# Substitutions in a helical minibinder against a Flavobacteriales GAF domain-containing protein

Target sequence: MLQEAKHQEIQLKAIQIIDKNLSMREKQKAICTLLRSEIRHYDWVGFYMKDAEKDELVLGQFEGEPTGHKRIPFGKGICGEGAIQKRTINVSDVSAVDNYIACSIETKSELVVPIMDGDRFIGQIDVDSHTPSAFNIRDERLLEAICKRLAEYY

Starting binder, 80 residues: QRAADLLSEEYEAFLRRAYEEYNRELARFRRRVRRALRRGGGSGDRSRRRRARAVRAFRRRYARRMRREMDAERRRLRRQ

Predicted complex (target, then binder):
């Protein structure tokens, strides 16, 4: 009962942030803060944006423990694979993924959702959890709605 | 913003090196596990689950050590 209603409420709050007259950096940061504060098992939330010239992801705004991975080549790890596939990737157990690059020693599951303008890949939101199998379809829909709205401001 | 910015840069460099080493060790461990389990039935679901279990155990052991190293580095940087 509360899970569906809660995700819908969070989505409404996120859309309100995106629609404000804020810089993209401010929107990203506020979204990371919102998601971390509202969903306990969202242990790290961040944006990785496509570099203007290279096939690399560049770390944008985030909330959670600092990471040493400020740049991620396309095809490397779950995030890099997301940039290649350009669709939602929901990994219930990162230990089962051979292409996994550990950005945090505590991560057990990961959800990556692209920000797309038509066929153009702009970037992605990356959510890590210390809980195995932390993400279901409601999480996917929430992040997909956020990314779809963000794309409209690019 | 003061010394915190400089400590952040040093800490980020430490994390980069620590995670590079971790990912190298993880890759080596995965190769060892794949070799050890190849005789037991190849790439079926059972083999996949066994590999994942072994990797999870490796990550847990490594995580305890790495957390201690991260905490120690933060303390060292704060003393400067």
């Amino acid at each position: 009962m509360l899970q569906e209603a809660k995700h819908q409420e969070i989505q409404l709050k996120a859309i309100q942030i995106i629609d404000k007259n804020l810089s993209m950096r401010e929107k990203q940061k506020a979204i990371c803060t919102l998601l971390r504060s509202e969903i306990r098992h969202y242990d790290w939330v961040g944006f990785y944006m496509k570099d203007a010239e290279k096939d690399e992801l560049v770390l944008g705004q985030f909330e959670g423990e600092p990471t040493g991975h400020k740049r991620i080549p396309f095809g490397k790890g779950i995030c890099g694979e997301g940039a290649i596939q350009k669709r939602t990737i929901n990994v219930s157990d990162v230990s089962a993924v051979d292409n996994y690059i550990a950005c945090s020693i505590e991560t057990k599951s990961e959800l990556v959702v692209p920000i797309m303008d038509g066929d153009r890949f702009i970037g992605q939101i990356d959510v890590d959890s210390h809980t195995p199998s932390a993400f279901n379809i409601r999480d996917e829909r929430l992040l997909e709605a956020i990314c779809k709205r963000l794309a409209e401001y690019y | 913003q003061r010394a915190a910015d400089l400590l952040s840069e040093e800490y980020e460099a430490f994390l980069r090196r620590a995670y590079e080493e971790y990912n190298r060790e993880l890759a080596r461990f995965r190769r060892r596990v794949r070799r050890a389990l190849r005789r037991g039935g190849g790439s079926g679901d059972r083999s996949r689950r066994r590999r994942a279990r072994a990797v999870r155990a490796f990550r847990r052991r490594y995580a305890r050590r790495m957390r201690r190293e991260m905490d120690a580095e933060r303390r060292r940087l704060r003393r400067q």

The site on this GAF domain-containing protein has two parts: a loop from Glu65 to Lys70, and a longer, mostly looped stretch from Asp93 to Lys108. The binder lays two helices across it, the first reaching both parts and the second lying along the longer stretch.

All structures and binding changes here are computed, and none has been checked by measurement. Each design is made from the incumbent, the best design so far, and replaces it only when predicted to bind better.

## The binder's face along target residues 93 to 108

The first design changes binder arginine 34 to glutamine, and predicted binding is about the same as for the starting design. Arg34 only grazes target Asp98, and Gln34 has no lasting contact. So marginal a contact probably contributes little.

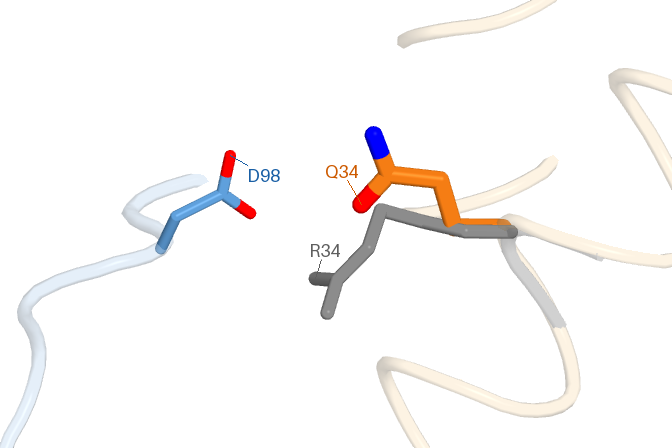
Binder arginine 34 to glutamine near target Asp98, with the old side chain gray, the new one orange and target residues blue. In every panel, a dashed line is a polar contact in that particular model; a bond that most other predictions lack is treated as absent in the text.

With binder tyrosine 19 to histidine, predicted affinity goes down. Tyr19 lies against target His69 and the run from Ala102 to Ile105, and hydrogen bonds to the Ile105 backbone. The histidine design cannot be placed reliably, so its contacts are unknown. A smaller ring may be unable to span this surface.

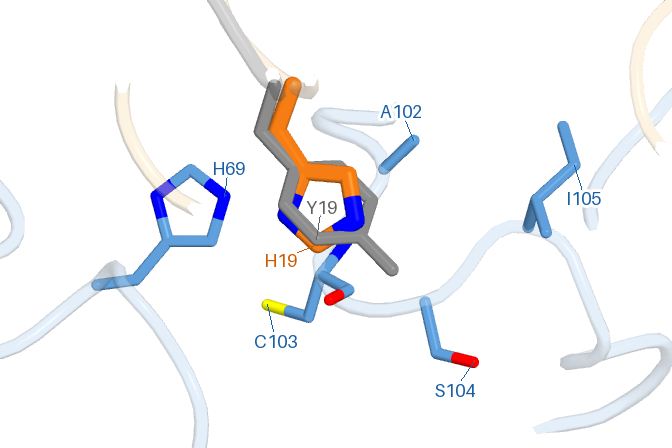
Binder tyrosine 19 to histidine, with target His69 and Ala102 to Ile105.

Carrying arginine 59 to glutamine, the binder is essentially unchanged in predicted binding. From helix 2, Arg59 hydrogen bonds to target Tyr100 and the Thr107 backbone, whereas Gln59 just brushes Ser95 and Tyr100. Elsewhere, binder Asn23 settles against target Ala102 and the backbone of binder Ala52 bonds to target Ser95, which may offset the loss.

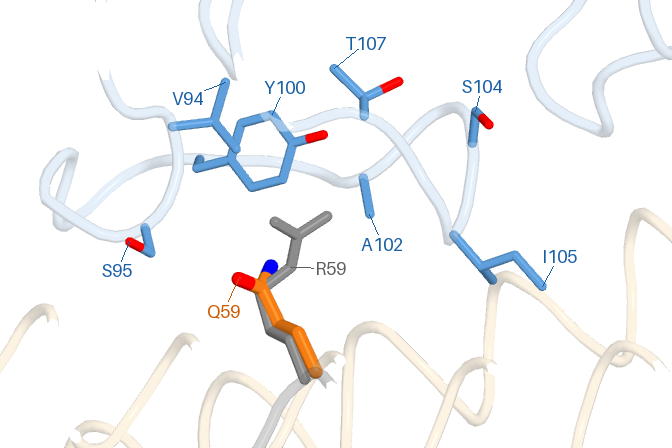
Binder arginine 59 to glutamine, with target residues including Ser95, Tyr100 and Thr107.

Consider binder leucine 26 to arginine. It is predicted to help binding greatly, and this design becomes the incumbent. Leu26, on helix 1, has no lasting hold on the target. Arg26 rests on target Tyr100 and hydrogen bonds to the backbone of Val94 and Val97, the latter previously a partner of binder Arg30. Arginine's long chain and hydrogen-donating tip seem well suited to backbone carbonyls that leucine cannot bond to. Binder Tyr11 also gains contact with target Pro66, and binder Arg59 moves its backbone bond from target Thr107 to Ile105.

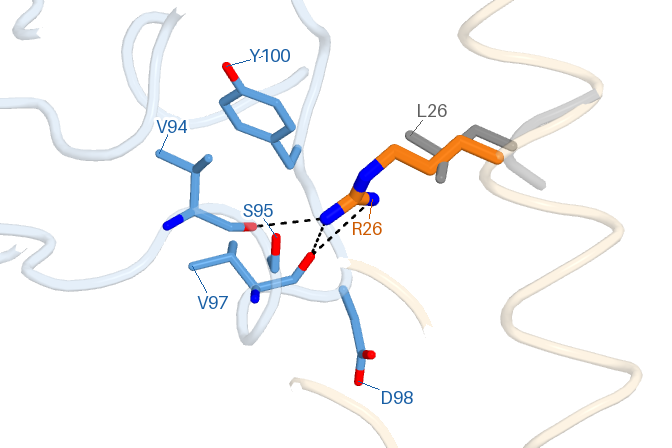
Binder leucine 26 to arginine, with target Val94, Ser95, Val97, Asp98 and Tyr100.

## Around target Ala102 and Ile105

The next design changes binder methionine 66 to isoleucine. Predicted binding improves, and it becomes the incumbent. Both side chains sit against target Ile105, and the only other difference is that binder Tyr19 leaves target His69. The contacts do not explain the gain, though a stiffer, branched side chain may fit Ile105 more snugly.

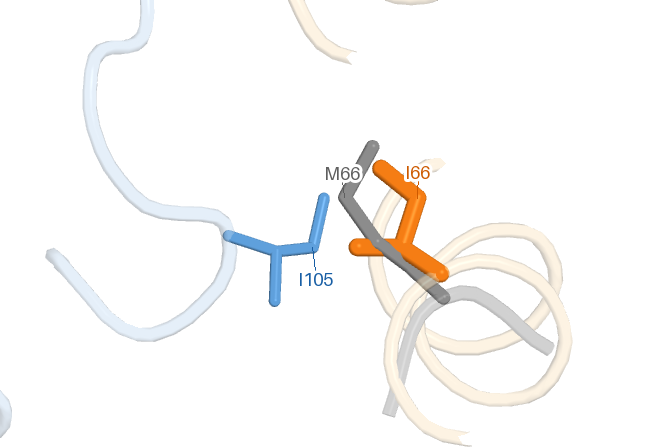
Binder methionine 66 to isoleucine beside target Ile105.

With binder tyrosine 22 to phenylalanine, predicted affinity falls sharply. Either ring lies against target Ala102 and Ile105, so the contacts offer no explanation. The chemical difference is the hydroxyl group, which appears to matter even though it shows no hydrogen bond to the target.

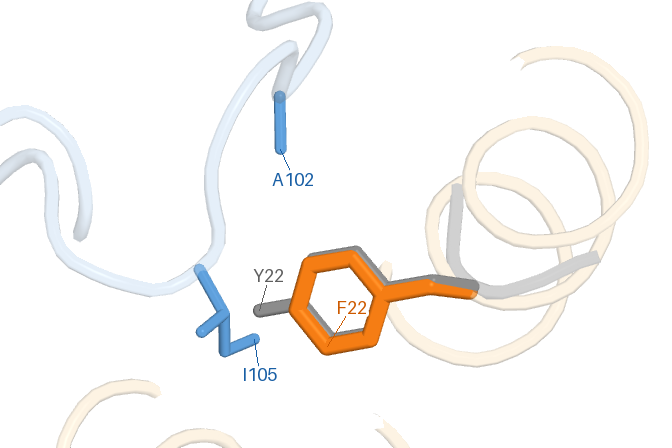
Binder tyrosine 22 to phenylalanine, with target Ala102 and Ile105.

Carrying glutamate 12 to serine, asparagine 23 to threonine and valine 55 to glutamine, the binder is severely impaired in predicted binding. Ser12 gives up the salt bridge to target Lys70. Asn23 nestles against target Ile101 and Ala102 and bonds to the Ala102 backbone, while Thr23 only skims them. Gln55 keeps valine's contact with target Ser95, although binder Ala52 and Arg56 slip off Ala96 and Ser95. The lost polar contacts are plausible causes, but the substitutions cannot be judged separately.

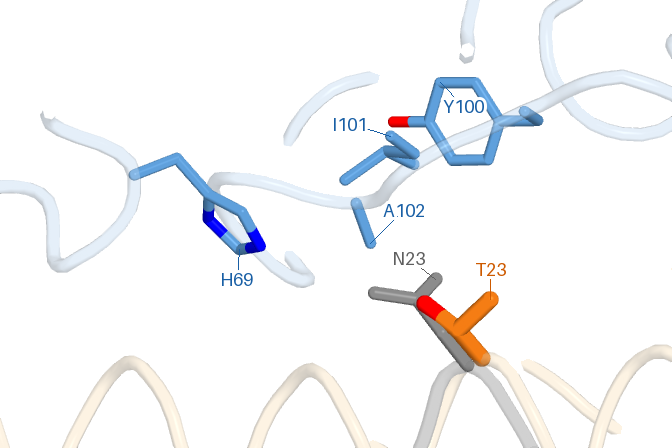
Binder asparagine 23 to threonine, with target His69, Tyr100, Ile101 and Ala102.

## The end of helix 1 and the middle of the interface

Take binder glycine 40 to glutamine. It is predicted to make no real difference to binding. Neither residue engages the target from this far end of helix 1. A new hydrogen bond from binder Arg16 to the target's Gly68 backbone brings no evident benefit.

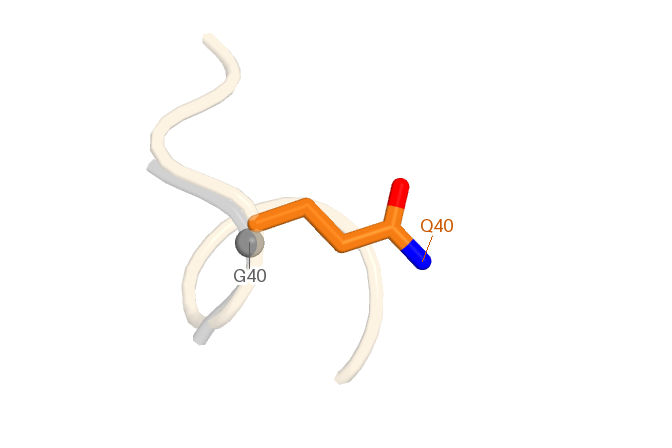
Binder glycine 40 to glutamine, with no target residue near enough to draw.

Another design returns binder arginine 26 to leucine, and predicted binding is much weaker than the incumbent's. The bonds to the target's Val94 and Val97 backbone disappear, as does the contact with Tyr100. Binder Arg30 takes up Val97 again and binder Arg59 bonds to the backbone of target Ser104 and Thr107, evidently without compensating. This reversal supports the inference that position 26 needs arginine's reach and hydrogen bonding.

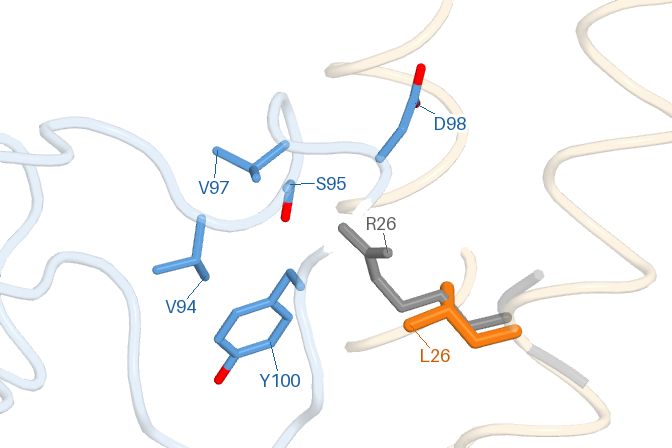
Binder arginine 26 to leucine, with target Val94, Ser95, Val97, Asp98 and Tyr100.

With binder glutamate 12 to aspartate, tyrosine 19 to serine and valine 55 to threonine, predicted affinity drops steeply. Asp12 preserves the salt bridge to target Lys70, and Thr55 still meets Ser95. Ser19 hydrogen bonds to target His69 and the Ala102 backbone, but gives up the ring's broad coverage of Ala102 to Ile105 and its bond to Ile105. Given the histidine result, losing Tyr19 is the likeliest cause, though this design does not isolate it.

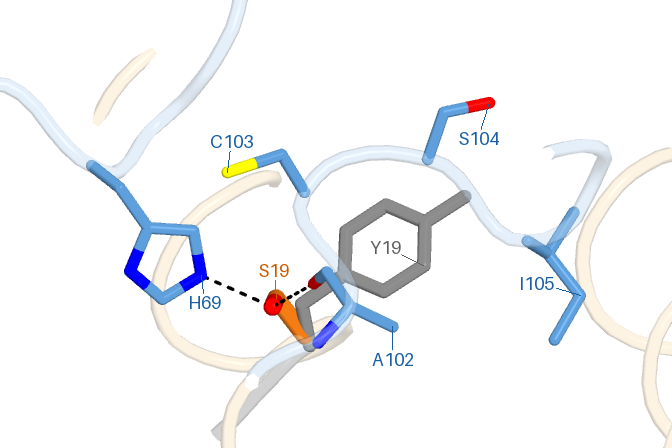
Binder tyrosine 19 to serine, with target His69 and Ala102 to Ile105.

Carrying arginine 59 to phenylalanine, the binder is greatly impaired in predicted binding. In the incumbent, Arg59 leans on target Ile105 and bonds to its backbone, despite the nearby positive charge of Lys108. No dependable placement emerges for the phenylalanine design. Since glutamine was tolerated in the starting design, the trouble may be a rigid, nonpolar ring where a flexible, polar side chain fits.

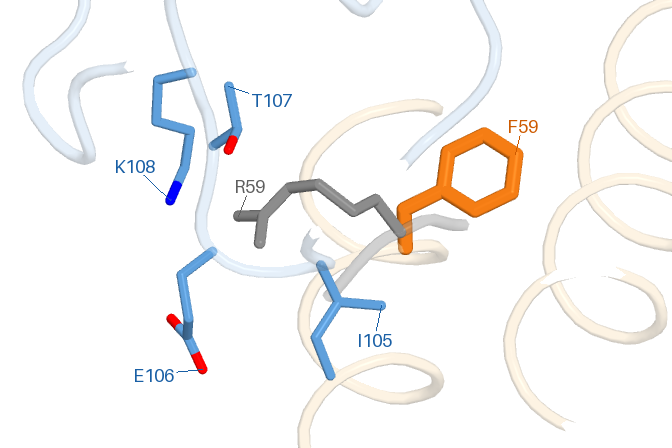
Binder arginine 59 to phenylalanine, with target Ile105, Glu106, Thr107 and Lys108.

## The target's Glu65 to Lys70 loop and the binder's periphery

Consider binder glutamate 12 to glutamine, arginine 16 to leucine and aspartate 71 to arginine. Together they leave predicted binding about where it is. Gln12 replaces the salt bridge to target Lys70 with a hydrogen bond. Leu16 touches target His69 as well as Gly68, which Arg16 already meets, and position 71 stays clear of the target. These changes may each be minor, or may cancel.

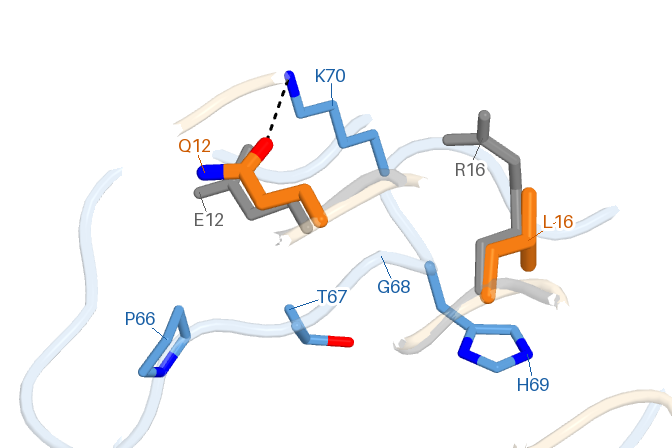
Binder glutamate 12 to glutamine and arginine 16 to leucine, with target Pro66 to Lys70.

The next design combines binder serine 8 to leucine, arginine 16 to leucine and arginine 34 to glycine. Predicted binding improves, and all three pass into the new incumbent. Leu8 reaches target Pro66, which Ser8 does not, and Leu16 again covers Gly68 and His69. Position 34 has no lasting contact either way. Added nonpolar coverage of this loop is a reasonable explanation, but no single substitution can be credited.

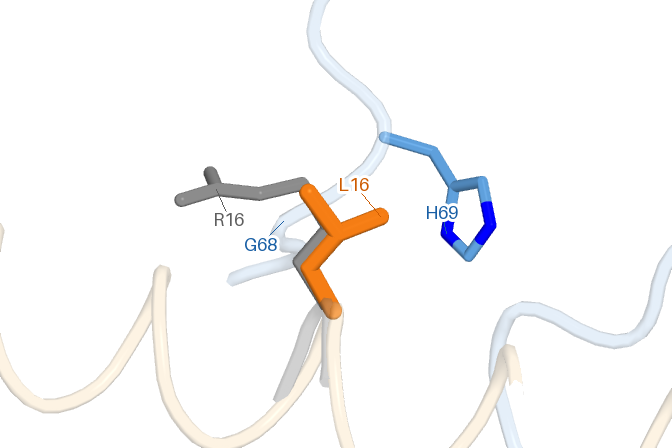
Binder arginine 16 to leucine, with target Gly68 and His69.

With binder leucine 15 to tyrosine, tyrosine 22 to methionine and arginine 59 to asparagine, predicted affinity goes far down. The design has no trustworthy modelled position on the target. It alters Leu15 against target Pro66, Tyr22 against Ala102 and Ile105, and Arg59 against Ile105 and Lys108. Position 22 has already proved sensitive in the predictions, but any of the three could contribute.

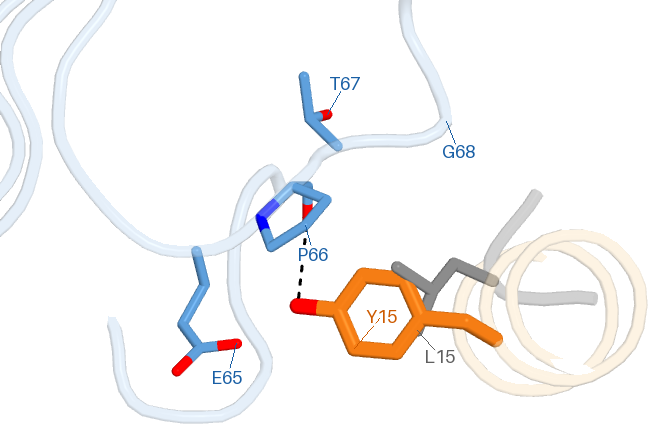
Binder leucine 15 to tyrosine, with target Glu65 to Gly68.

Carrying glycine 34 to arginine, alanine 36 to glutamate and aspartate 45 to alanine, the binder is about level with the incumbent in predicted binding. None of these positions holds the target before or after. Restoring Arg34 at no apparent cost suggests that glycine was incidental to the earlier gain.

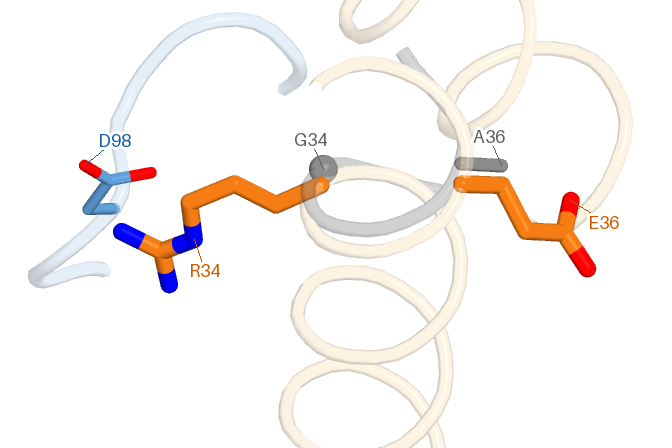
Binder glycine 34 to arginine and alanine 36 to glutamate, with target Asp98.

Take binder arginine 2 to leucine, glutamate 12 to glutamine and tyrosine 62 to lysine. They are predicted to leave binding much the same. Positions 2 and 62 make no lasting target contact. Gln12 loses the salt bridge but stays against target Lys70 and bonds to the Thr67 backbone, while binder Leu15 gains contact with Thr67. Again, a negative charge at position 12 seems dispensable when a polar contact remains.

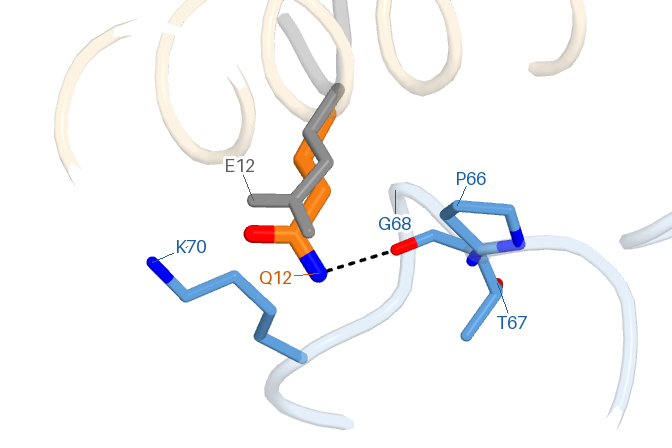
Binder glutamate 12 to glutamine, with target Pro66, Thr67, Gly68 and Lys70.

Another design changes binder leucine 15 to arginine, and predicted binding weakens greatly. Leu15 rests on target Pro66, whereas Arg15 forms a salt bridge with Glu65 and bonds to the Pro66 backbone. Meanwhile binder Leu8 and Tyr11 lose Pro66, and binder Glu12 no longer lies snugly against target Lys70. The new polar bonds apparently cannot make up for breaking the nonpolar cluster around the proline.

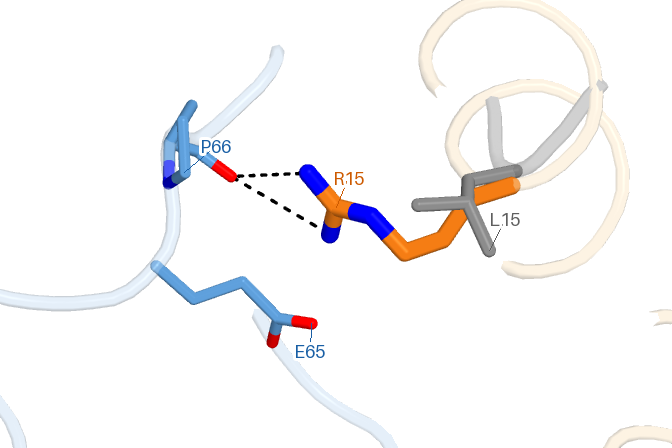
Binder leucine 15 to arginine near target Glu65 and Pro66, with the old binder laid onto the new pose.

## What this target wants from a binder

The best design carries serine 8 to leucine, arginine 16 to leucine, leucine 26 to arginine, arginine 34 to glycine and methionine 66 to isoleucine. It is predicted to bind far better than the start, with a confidently modelled interface.

Final binder: QRAADLLLEEYEAFLLRAYEEYNRERARFRRRVGRALRRGGGSGDRSRRRRARAVRAFRRRYARRIRREMDAERRRLRRQ

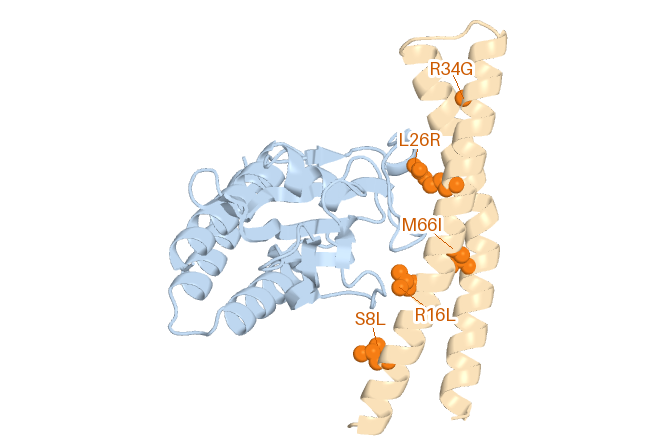
The whole final complex, with the target pale blue, the binder pale orange and side chains that differ from the start as orange spheres.

The predictions favor arginine at binder position 26, reaching the target's Val94 and Val97 backbone and resting on Tyr100. Around target Ala102 to Ile105, they favor tyrosines at binder positions 19 and 22 and isoleucine at 66. Binder Asn23, bonded to the Ala102 backbone, is worth keeping, though it was never changed alone.

At the other loop, they favor nonpolar coverage: binder Leu15 on target Pro66 alongside Tyr11, with Leu8 and Leu16 supported as part of a group. Binder position 12 appears to accept glutamate or glutamine beside target Lys70, and position 59 a flexible, polar side chain. The second helix also retains salt bridges to target Asp93, Glu106 and Glu65, whose value is untested. Peripheral binder positions such as 34 and 40 seem to matter little.

The predictions argue against leucine at binder position 26, smaller side chains at 19, removing the hydroxyl at 22, phenylalanine at 59, and arginine at 15, even when it gains a salt bridge.